User: A phenylalanine on one strand of my target, an archaeal type II toxin-antitoxin RelE/ParE family toxin, meets two aromatic residues of a nanobody binder.

Target: MYEIIFSRKAAKFISGLPKKYREKIKNILENLRENPYAYPYKKIKGEVNVYRIRIGRYRLLYEVDKKNGRIIVLKIDKRERVYE

Starting nanobody: QVQLVESGGGLVQAGGSLRLSCAASGFTISGYNARWYRQAPGKEREWVAAIDYFFGTTYYADSVKGRFTISRDNAKNTVYLQMNSLKPEDTAVYYCNVIEGGEGRRVDDYWGQGTQVTVSA

Structure prediction before any mutation:
Amino acid sequence: MYEIIFSRKAAKFISGLPKKYREKIKNILENLRENPYAYPYKKIKGEVNVYRIRIGRYRLLYEVDKKNGRIIVLKIDKRERVYE
Amino acid sequence: QVQLVESGGGLVQAGGSLRLSCAASGFTISGYNARWYRQAPGKEREWVAAIDYFFGTTYYADSVKGRFTISRDNAKNTVYLQMNSLKPEDTAVYYCNVIEGGEGRRVDDYWGQGTQVTVSA
């Protein structure tokens, strides 16, 4: 089972989301702790053990650190951003 | 100065209870995952319990599950470990640790000095 660590940017973004989305993210992370590959993920090219999953209109980027037993939530953003 | 100070350790008989405190100064503990570790003489430091700063989800090592409870009091900037049904094998120095992800993939942590817990038969 993995410990969830939030980057400062990810934590700030989640805090600004509606309660319903925060609860959805909480449930997904609880499942990821048991199995980091539980959801349809895309592995990020050019990164070591970094994955992306879809959560409604958002995408969540996370790193799996097997050596230390951690999942680091790197970033959450909207799937379709106007200024990317 | 950033500091974590553990207290509440001591000598207790098997089956007894203790509550450890970890008081933070120089930073706000609620922005960090809080963890307890312990180290018995001649053994490696082992993880005991954790509380997630964002959702408050708690986790326990199998050896303490059902007996220990981690909690947080943000108004007092303090994390607690309630230890019930103590056994001689729980004898150790208990350390408080906090951890937060920094910018990007950096992970920053801080350790307390430890508090001795001794459980007699």

Expert: That is the target's F6. Numbering runs sequentially along each chain, not by an antibody scheme. All structures and binding effects here are computed, not measured in a laboratory. Substitutions are always in the binder, and the contact partners named are the target's.

User: F55 in CDR2 rests on the target's K26, while R105 in CDR3 forms salt bridges with E47 and E63. With F55V and R105G, which way would binding move?

Expert: Downward, the prediction says. No reliable pose emerges, and losing either the ring or the charge could be responsible.

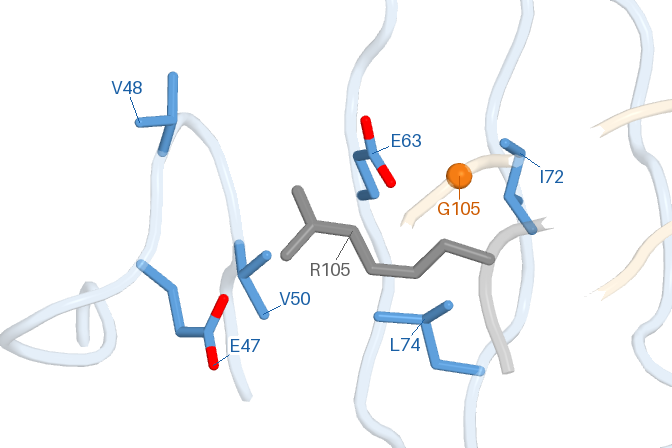
R105G overlaid on the earlier pose near the target's E47 and E63, with the old side chain gray, the new orange and target residues blue. Each close-up shows one of several predicted models, with close polar atoms joined by dashes; only those that persist from model to model count as bonds in the text.

User: R35 in CDR1 pairs with the target's E3. If R35P and F55D were made, would binding suffer?

Expert: Yes, severely in the prediction, with no dependable pose. Proline removes a salt bridge and may distort the backbone, while aspartate replaces a nonpolar ring with a charge.

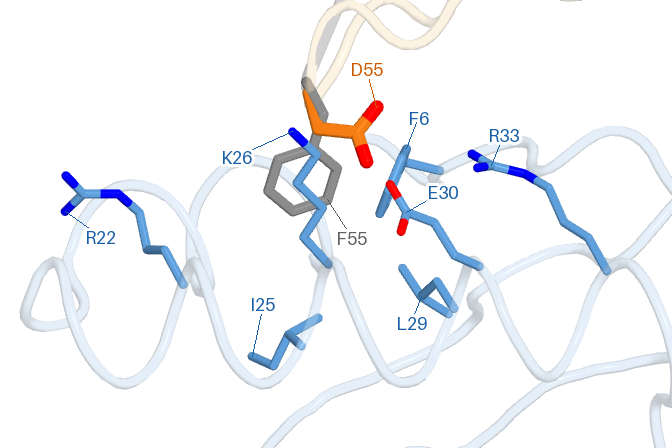
F55D overlaid on the earlier pose near the target's F6, I25 and K26.

User: F54 lies against the target's F6, I14, S15 and R22. Does F54V improve binding?

Expert: Yes, it is predicted to, and this mutant becomes the working design. V54 sits on F6, A11 and I14, while the binder's Y53 gains A11 and its F55 gains I14 and R22. The smaller side chain probably lets its neighbors settle in.

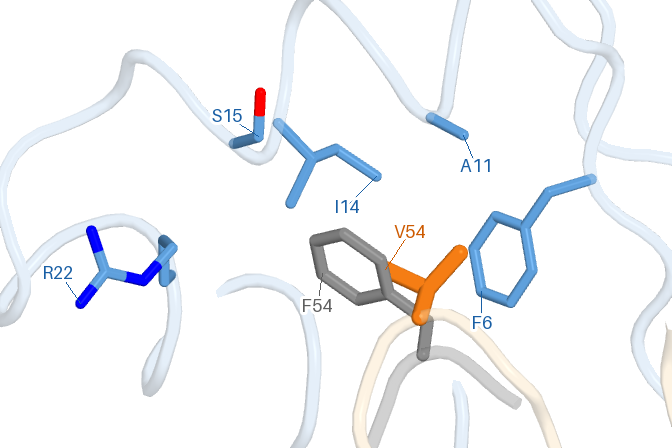
F54V with the target's F6, A11, I14, S15 and R22.

User: V54 now has those nonpolar partners, and G104 grazes the target's S7 and L74. Say whether V54N with G104Q raises binding.

Expert: It doesn't; predicted binding plunges and the pose is uncertain. A polar amide likely suits that greasy patch poorly, though Q104 may contribute.

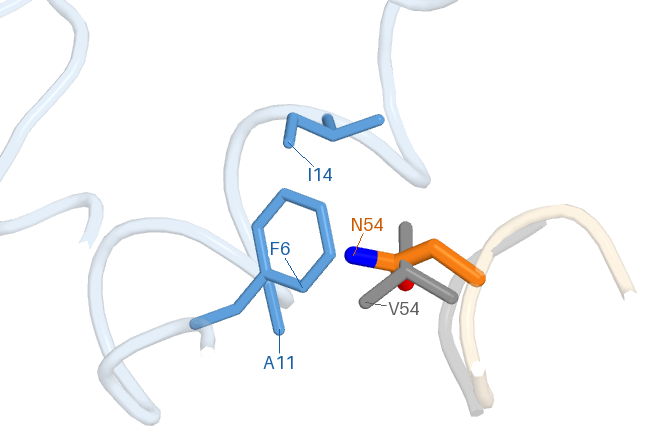
V54N with the target's F6, A11 and I14.

User: F55 now touches the target's F6, I14, R22, I25 and K26. What consequence does F55L have?

Expert: Modelled binding becomes much weaker. Leucine keeps F6, R22 and K26 but misses I14 and I25. Being hydrophobic is apparently not enough: this pocket seems to need phenylalanine's reach and shape.

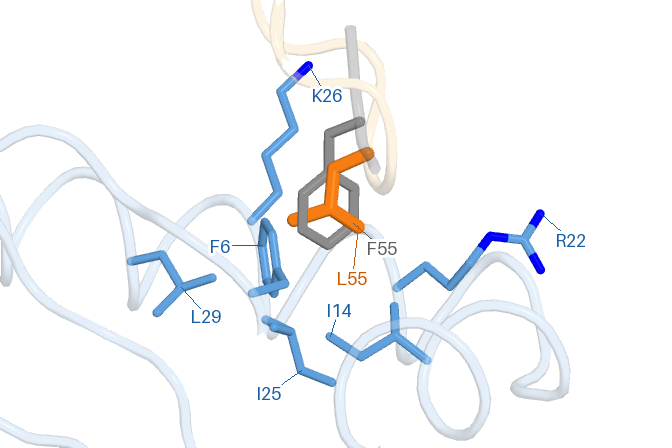
F55L with the target's F6, I14, R22, I25 and K26.

User: N33 hydrogen-bonds to the target's E3 and the I4 backbone, Y59 leans on R33, and F55 fills its pocket. With N33F, F55H and Y59L, should we expect improvement?

Expert: No, expect a steep decline, with no trustworthy pose. F33 cannot make those side-chain hydrogen bonds, and histidine is smaller and more polar than phenylalanine, but the three effects cannot be separated.

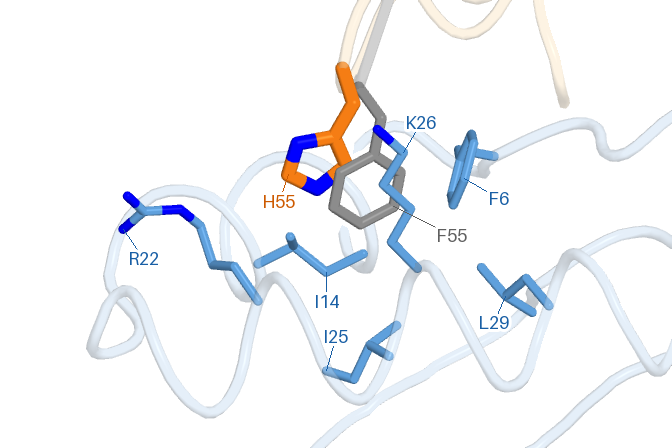
F55H overlaid on the earlier pose near the target's F6, I14 and I25.

User: Suppose the working design acquires F55I, Y59H and R105L, changing the pocket ring, the contact with the target's R33 and the salt bridges to E47 and E63. Where does binding go?

Expert: Far downward, most likely. H59 keeps R33 and adds a hydrogen bond to E30, but I55 retains only K26, and L105 merely rests on E63 and L74. The vacated pocket is a plausible cause.

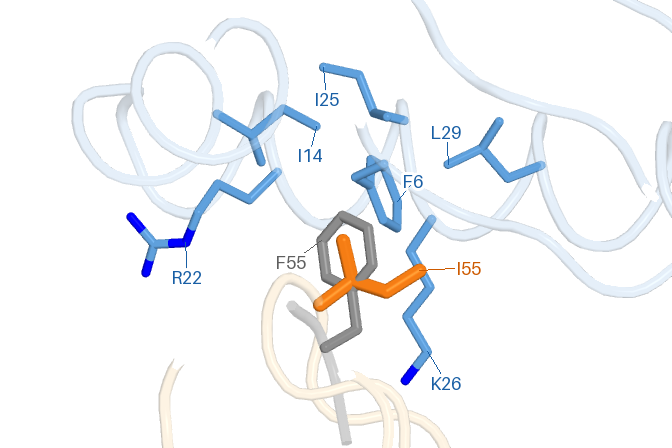
F55I with the target's F6, I14, I25 and K26.

User: Y53 touches the target's F6 and A11 and hydrogen-bonds to the F6 backbone. F55 occupies the pocket, and G104 skims S7 and L74. Would binding suffer with Y53F, F55W and G104P?

Expert: Yes, it is expected to. F53 loses the hydrogen bond, and P104 has no stable contact. W55 reaches L29 but gives up R22, and the binder's V54 leaves I14, so the larger ring may crowd its neighbor.

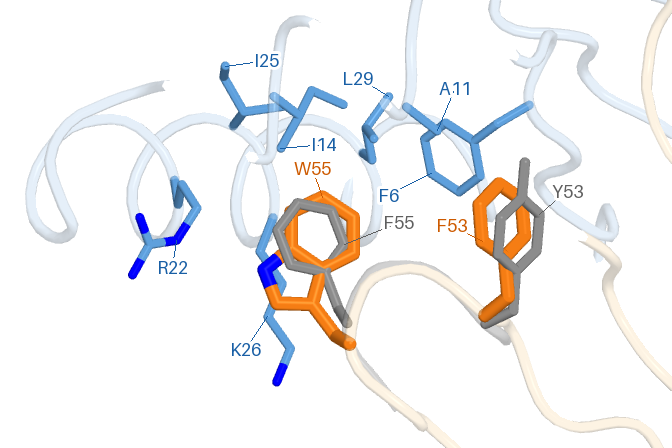
F55W and Y53F with the target's F6, A11, I14 and L29.

User: Does R35Y alone, replacing the salt bridge partner of the target's E3, improve binding?

Expert: No, predicted binding is much worse, and no convincing pose forms. The charge pairing probably matters, even though arginine here lies near the target's positive R70.

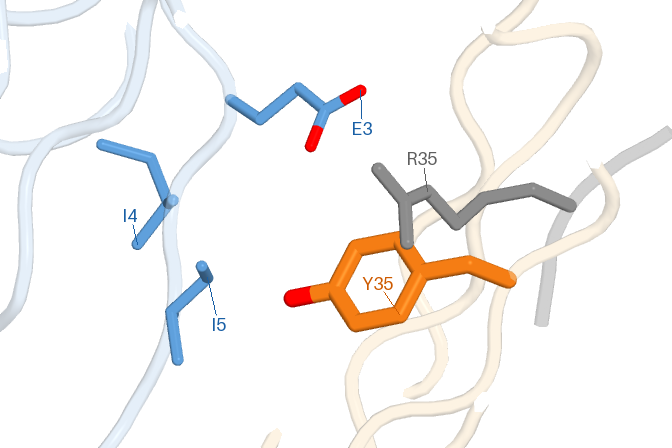
R35Y with the target's E3, I4 and I5.

User: In CDR3, E103 and D108 have no steady partners in the working design, and V107 brushes the target's R70 and I72. Say whether E103D, V107I and D108E raise binding.

Expert: They do in the prediction, and all three carry forward. I107 packs against I72, D103 grazes S7 and R8, and E108 stays free. Isoleucine's extra carbon may help, though no substitution is isolated. The binder's R105 loses both salt bridges, suggesting they are dispensable.

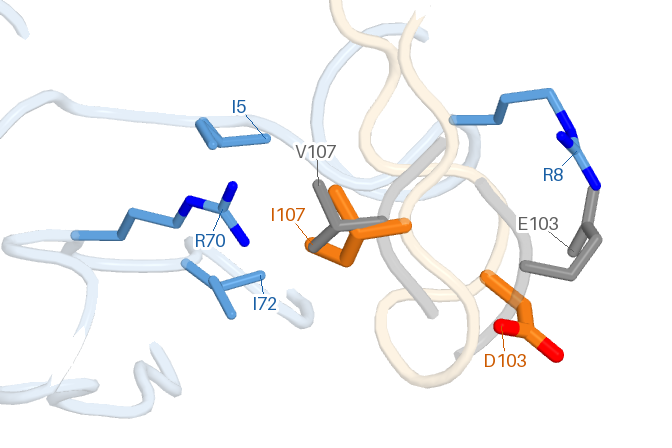
V107I and E103D with the target's I5, R8, R70 and I72.

User: V54 sits on the target's F6, A11 and I14, E100 pairs with R8, and I107 covers I72. What follows from V54L, E100R and I107V?

Expert: Computed binding weakens. L54 keeps the same partners, but the binder's F55 loses I14. R100 puts a positive charge beside R8, and V107 only skims I72. Any of these could cost something.

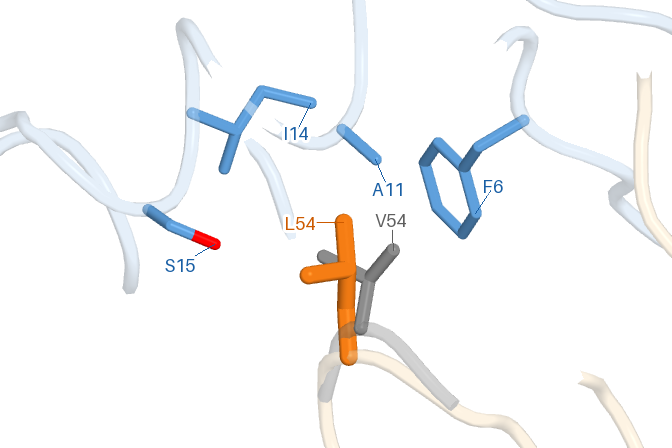
V54L with the target's F6, A11, I14 and S15.

User: F55 has its pocket, and G104 lightly touches the target's S7, E63, I72 and L74. Should we expect improvement from F55L with G104S?

Expert: No, expect a large decline. L55 again misses I14 and I25, and S104 finds no lasting partner. Given its earlier result, leucine could account for the drop.

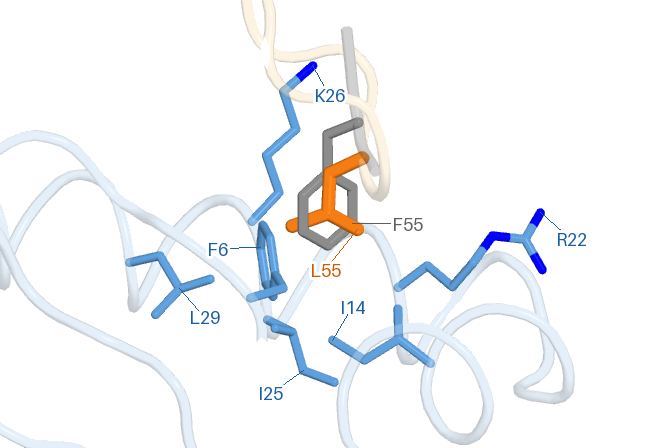
F55L with the target's F6, I14, I25 and K26.

User: I99 rests on the target's I5. Which way would binding move with I99P plus F55Y in the pocket?

Expert: Sharply downward, as modelled. Y55 hydrogen-bonds to the backbone of R22 and K26 but loses I14 and I25, and P99 leaves I5. The new polar bonds seem not to repay the lost nonpolar packing.

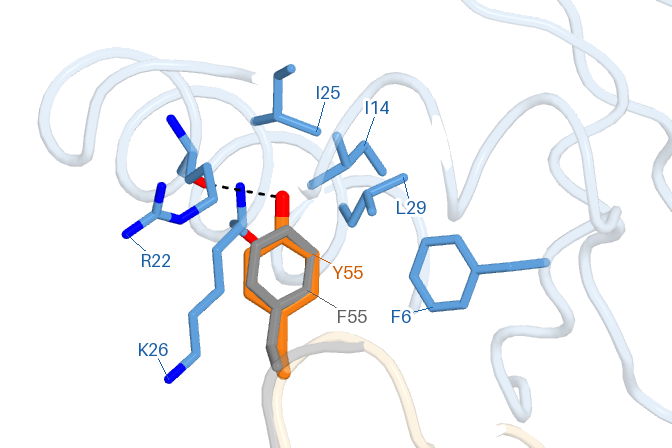
F55Y with the target's I14, R22, I25 and K26.

User: E100 forms a salt bridge with the target's R8. Would binding suffer with E100G?

Expert: No, it is predicted to hold about steady, and the working design keeps E100. G100 just brushes I5, while the binder's R105 regains its bridge to E47. Either that compensates or the R8 pairing is worth little.

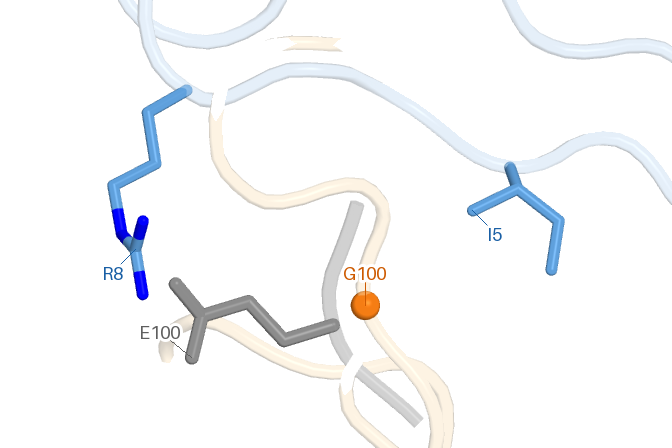
E100G with the target's I5 and R8.

User: D52 touches the target's F6, and T57 grazes K26 and E30. Do D52E and T57S improve binding?

Expert: Yes, according to the prediction, and both join the working design. E52 and S57 keep the same partners, so the contacts don't explain the gain.

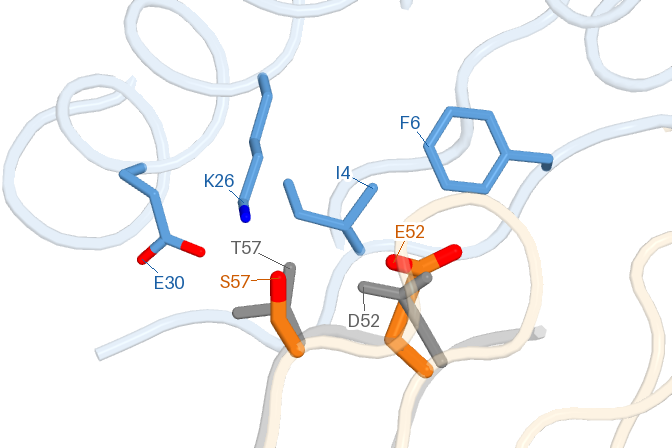
D52E and T57S with the target's I4, F6, K26 and E30.

User: N33 bonds to the target's E3 and I4, while V54 and F55 cover F6 and I14. Say whether N33R, V54W and F55W raise binding.

Expert: They don't; predicted binding falls heavily and the pose shifts. The binder's R33 pairs with E3 but loses the I4 bond. W54 takes over the pocket, leaving W55 with K26 and a hydrogen bond to E30. Two tryptophans are probably too bulky here.

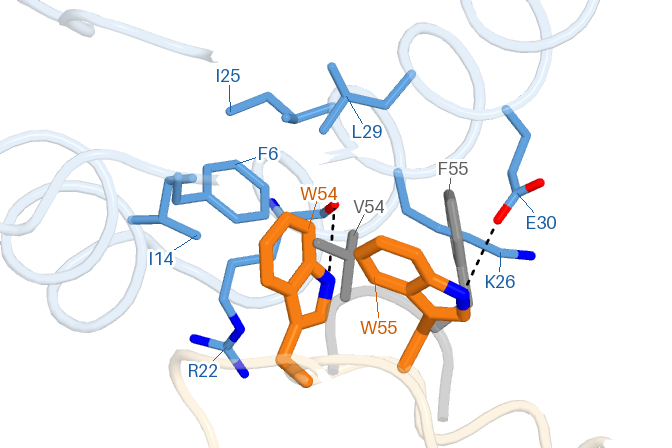
V54W and F55W near the target's F6, I14, K26 and E30, with the old binder overlaid on the new pose.

User: Y59 now hydrogen-bonds to the target's E30 and lies on R33, while N33 and F55 keep their usual partners. What do N33E, F55Y and Y59R do?

Expert: Binding is predicted to become far weaker. E33 faces the target's negative E3, and R59, though it pairs with E3, sits by the positive R33. Y55 repeats its backbone bonds but again misses I25. Repulsion and poorer fit may both contribute.

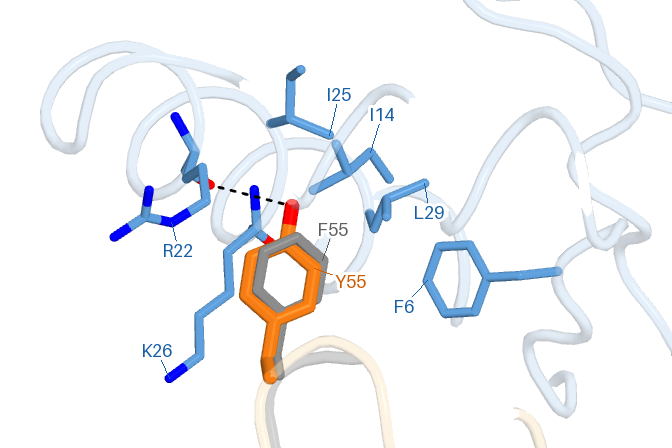
F55Y with the target's F6, I14, R22, I25 and K26.

User: G31 has no steady partner, and G104 skims the target's S7, E63, I72 and L74. With G31D and G104N, should we expect improvement?

Expert: No, expect a decline. Neither new side chain holds a contact, and the binder's G102 loses its backbone hydrogen bond with R8. Replacing glycine may alter the shape of CDR3.

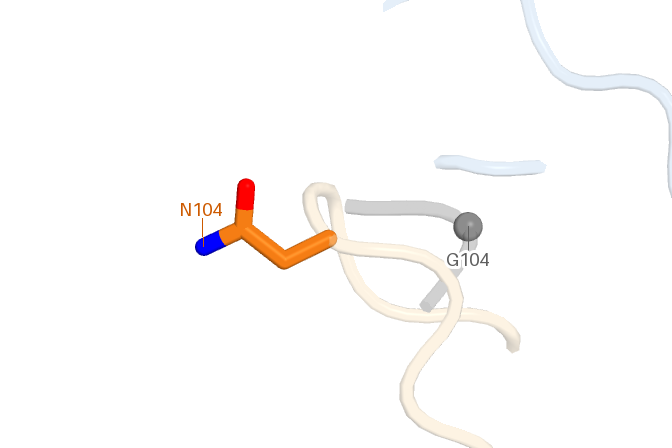
G104N with the old binder overlaid on the new pose and no target residue near enough to draw.

User: Which design comes out best overall?

Expert: The one carrying D52E, F54V, T57S, E103D, V107I and D108E. Its predicted binding is far better than the start's, with a confidently modelled interface.

Final nanobody: QVQLVESGGGLVQAGGSLRLSCAASGFTISGYNARWYRQAPGKEREWVAAIEYVFGSTYYADSVKGRFTISRDNAKNTVYLQMNSLKPEDTAVYYCNVIEGGDGRRIEDYWGQGTQVTVSA

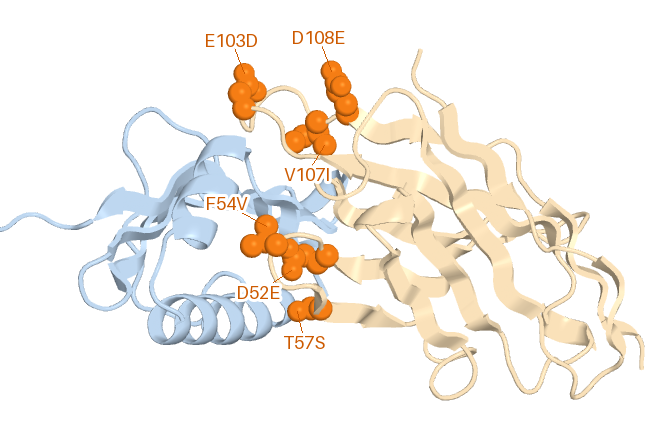
The final complex, with the target pale blue, the binder pale orange and side chains that differ from the start as orange spheres.

User: What does this target want from a binder?

Expert: The predictions favor phenylalanine at binder position 55, in the pocket formed by the target's F6, I14, R22, I25 and K26, with a compact, nonpolar valine at 54. Every mutant replacing F55 fares worse, although only leucine appears alone.

Along the target's strands, they favor the binder's R35 paired with E3, its N33 bonded to E3 and the I4 backbone, and its I99 and I107 against I5 and I72. The binder's Y53 covers A11, and its Y59 meets E30 and R33. Apart from R35, support for these comes from contacts and combined substitutions. The salt bridges from the binder's E100 and R105 look less important.

The predicted patterns argue against bulky or polar side chains at binder position 54, like charges facing the target's E3, R8 or R33, and replacing the binder's G104, though each of those cautions rests largely on mutants with several changes.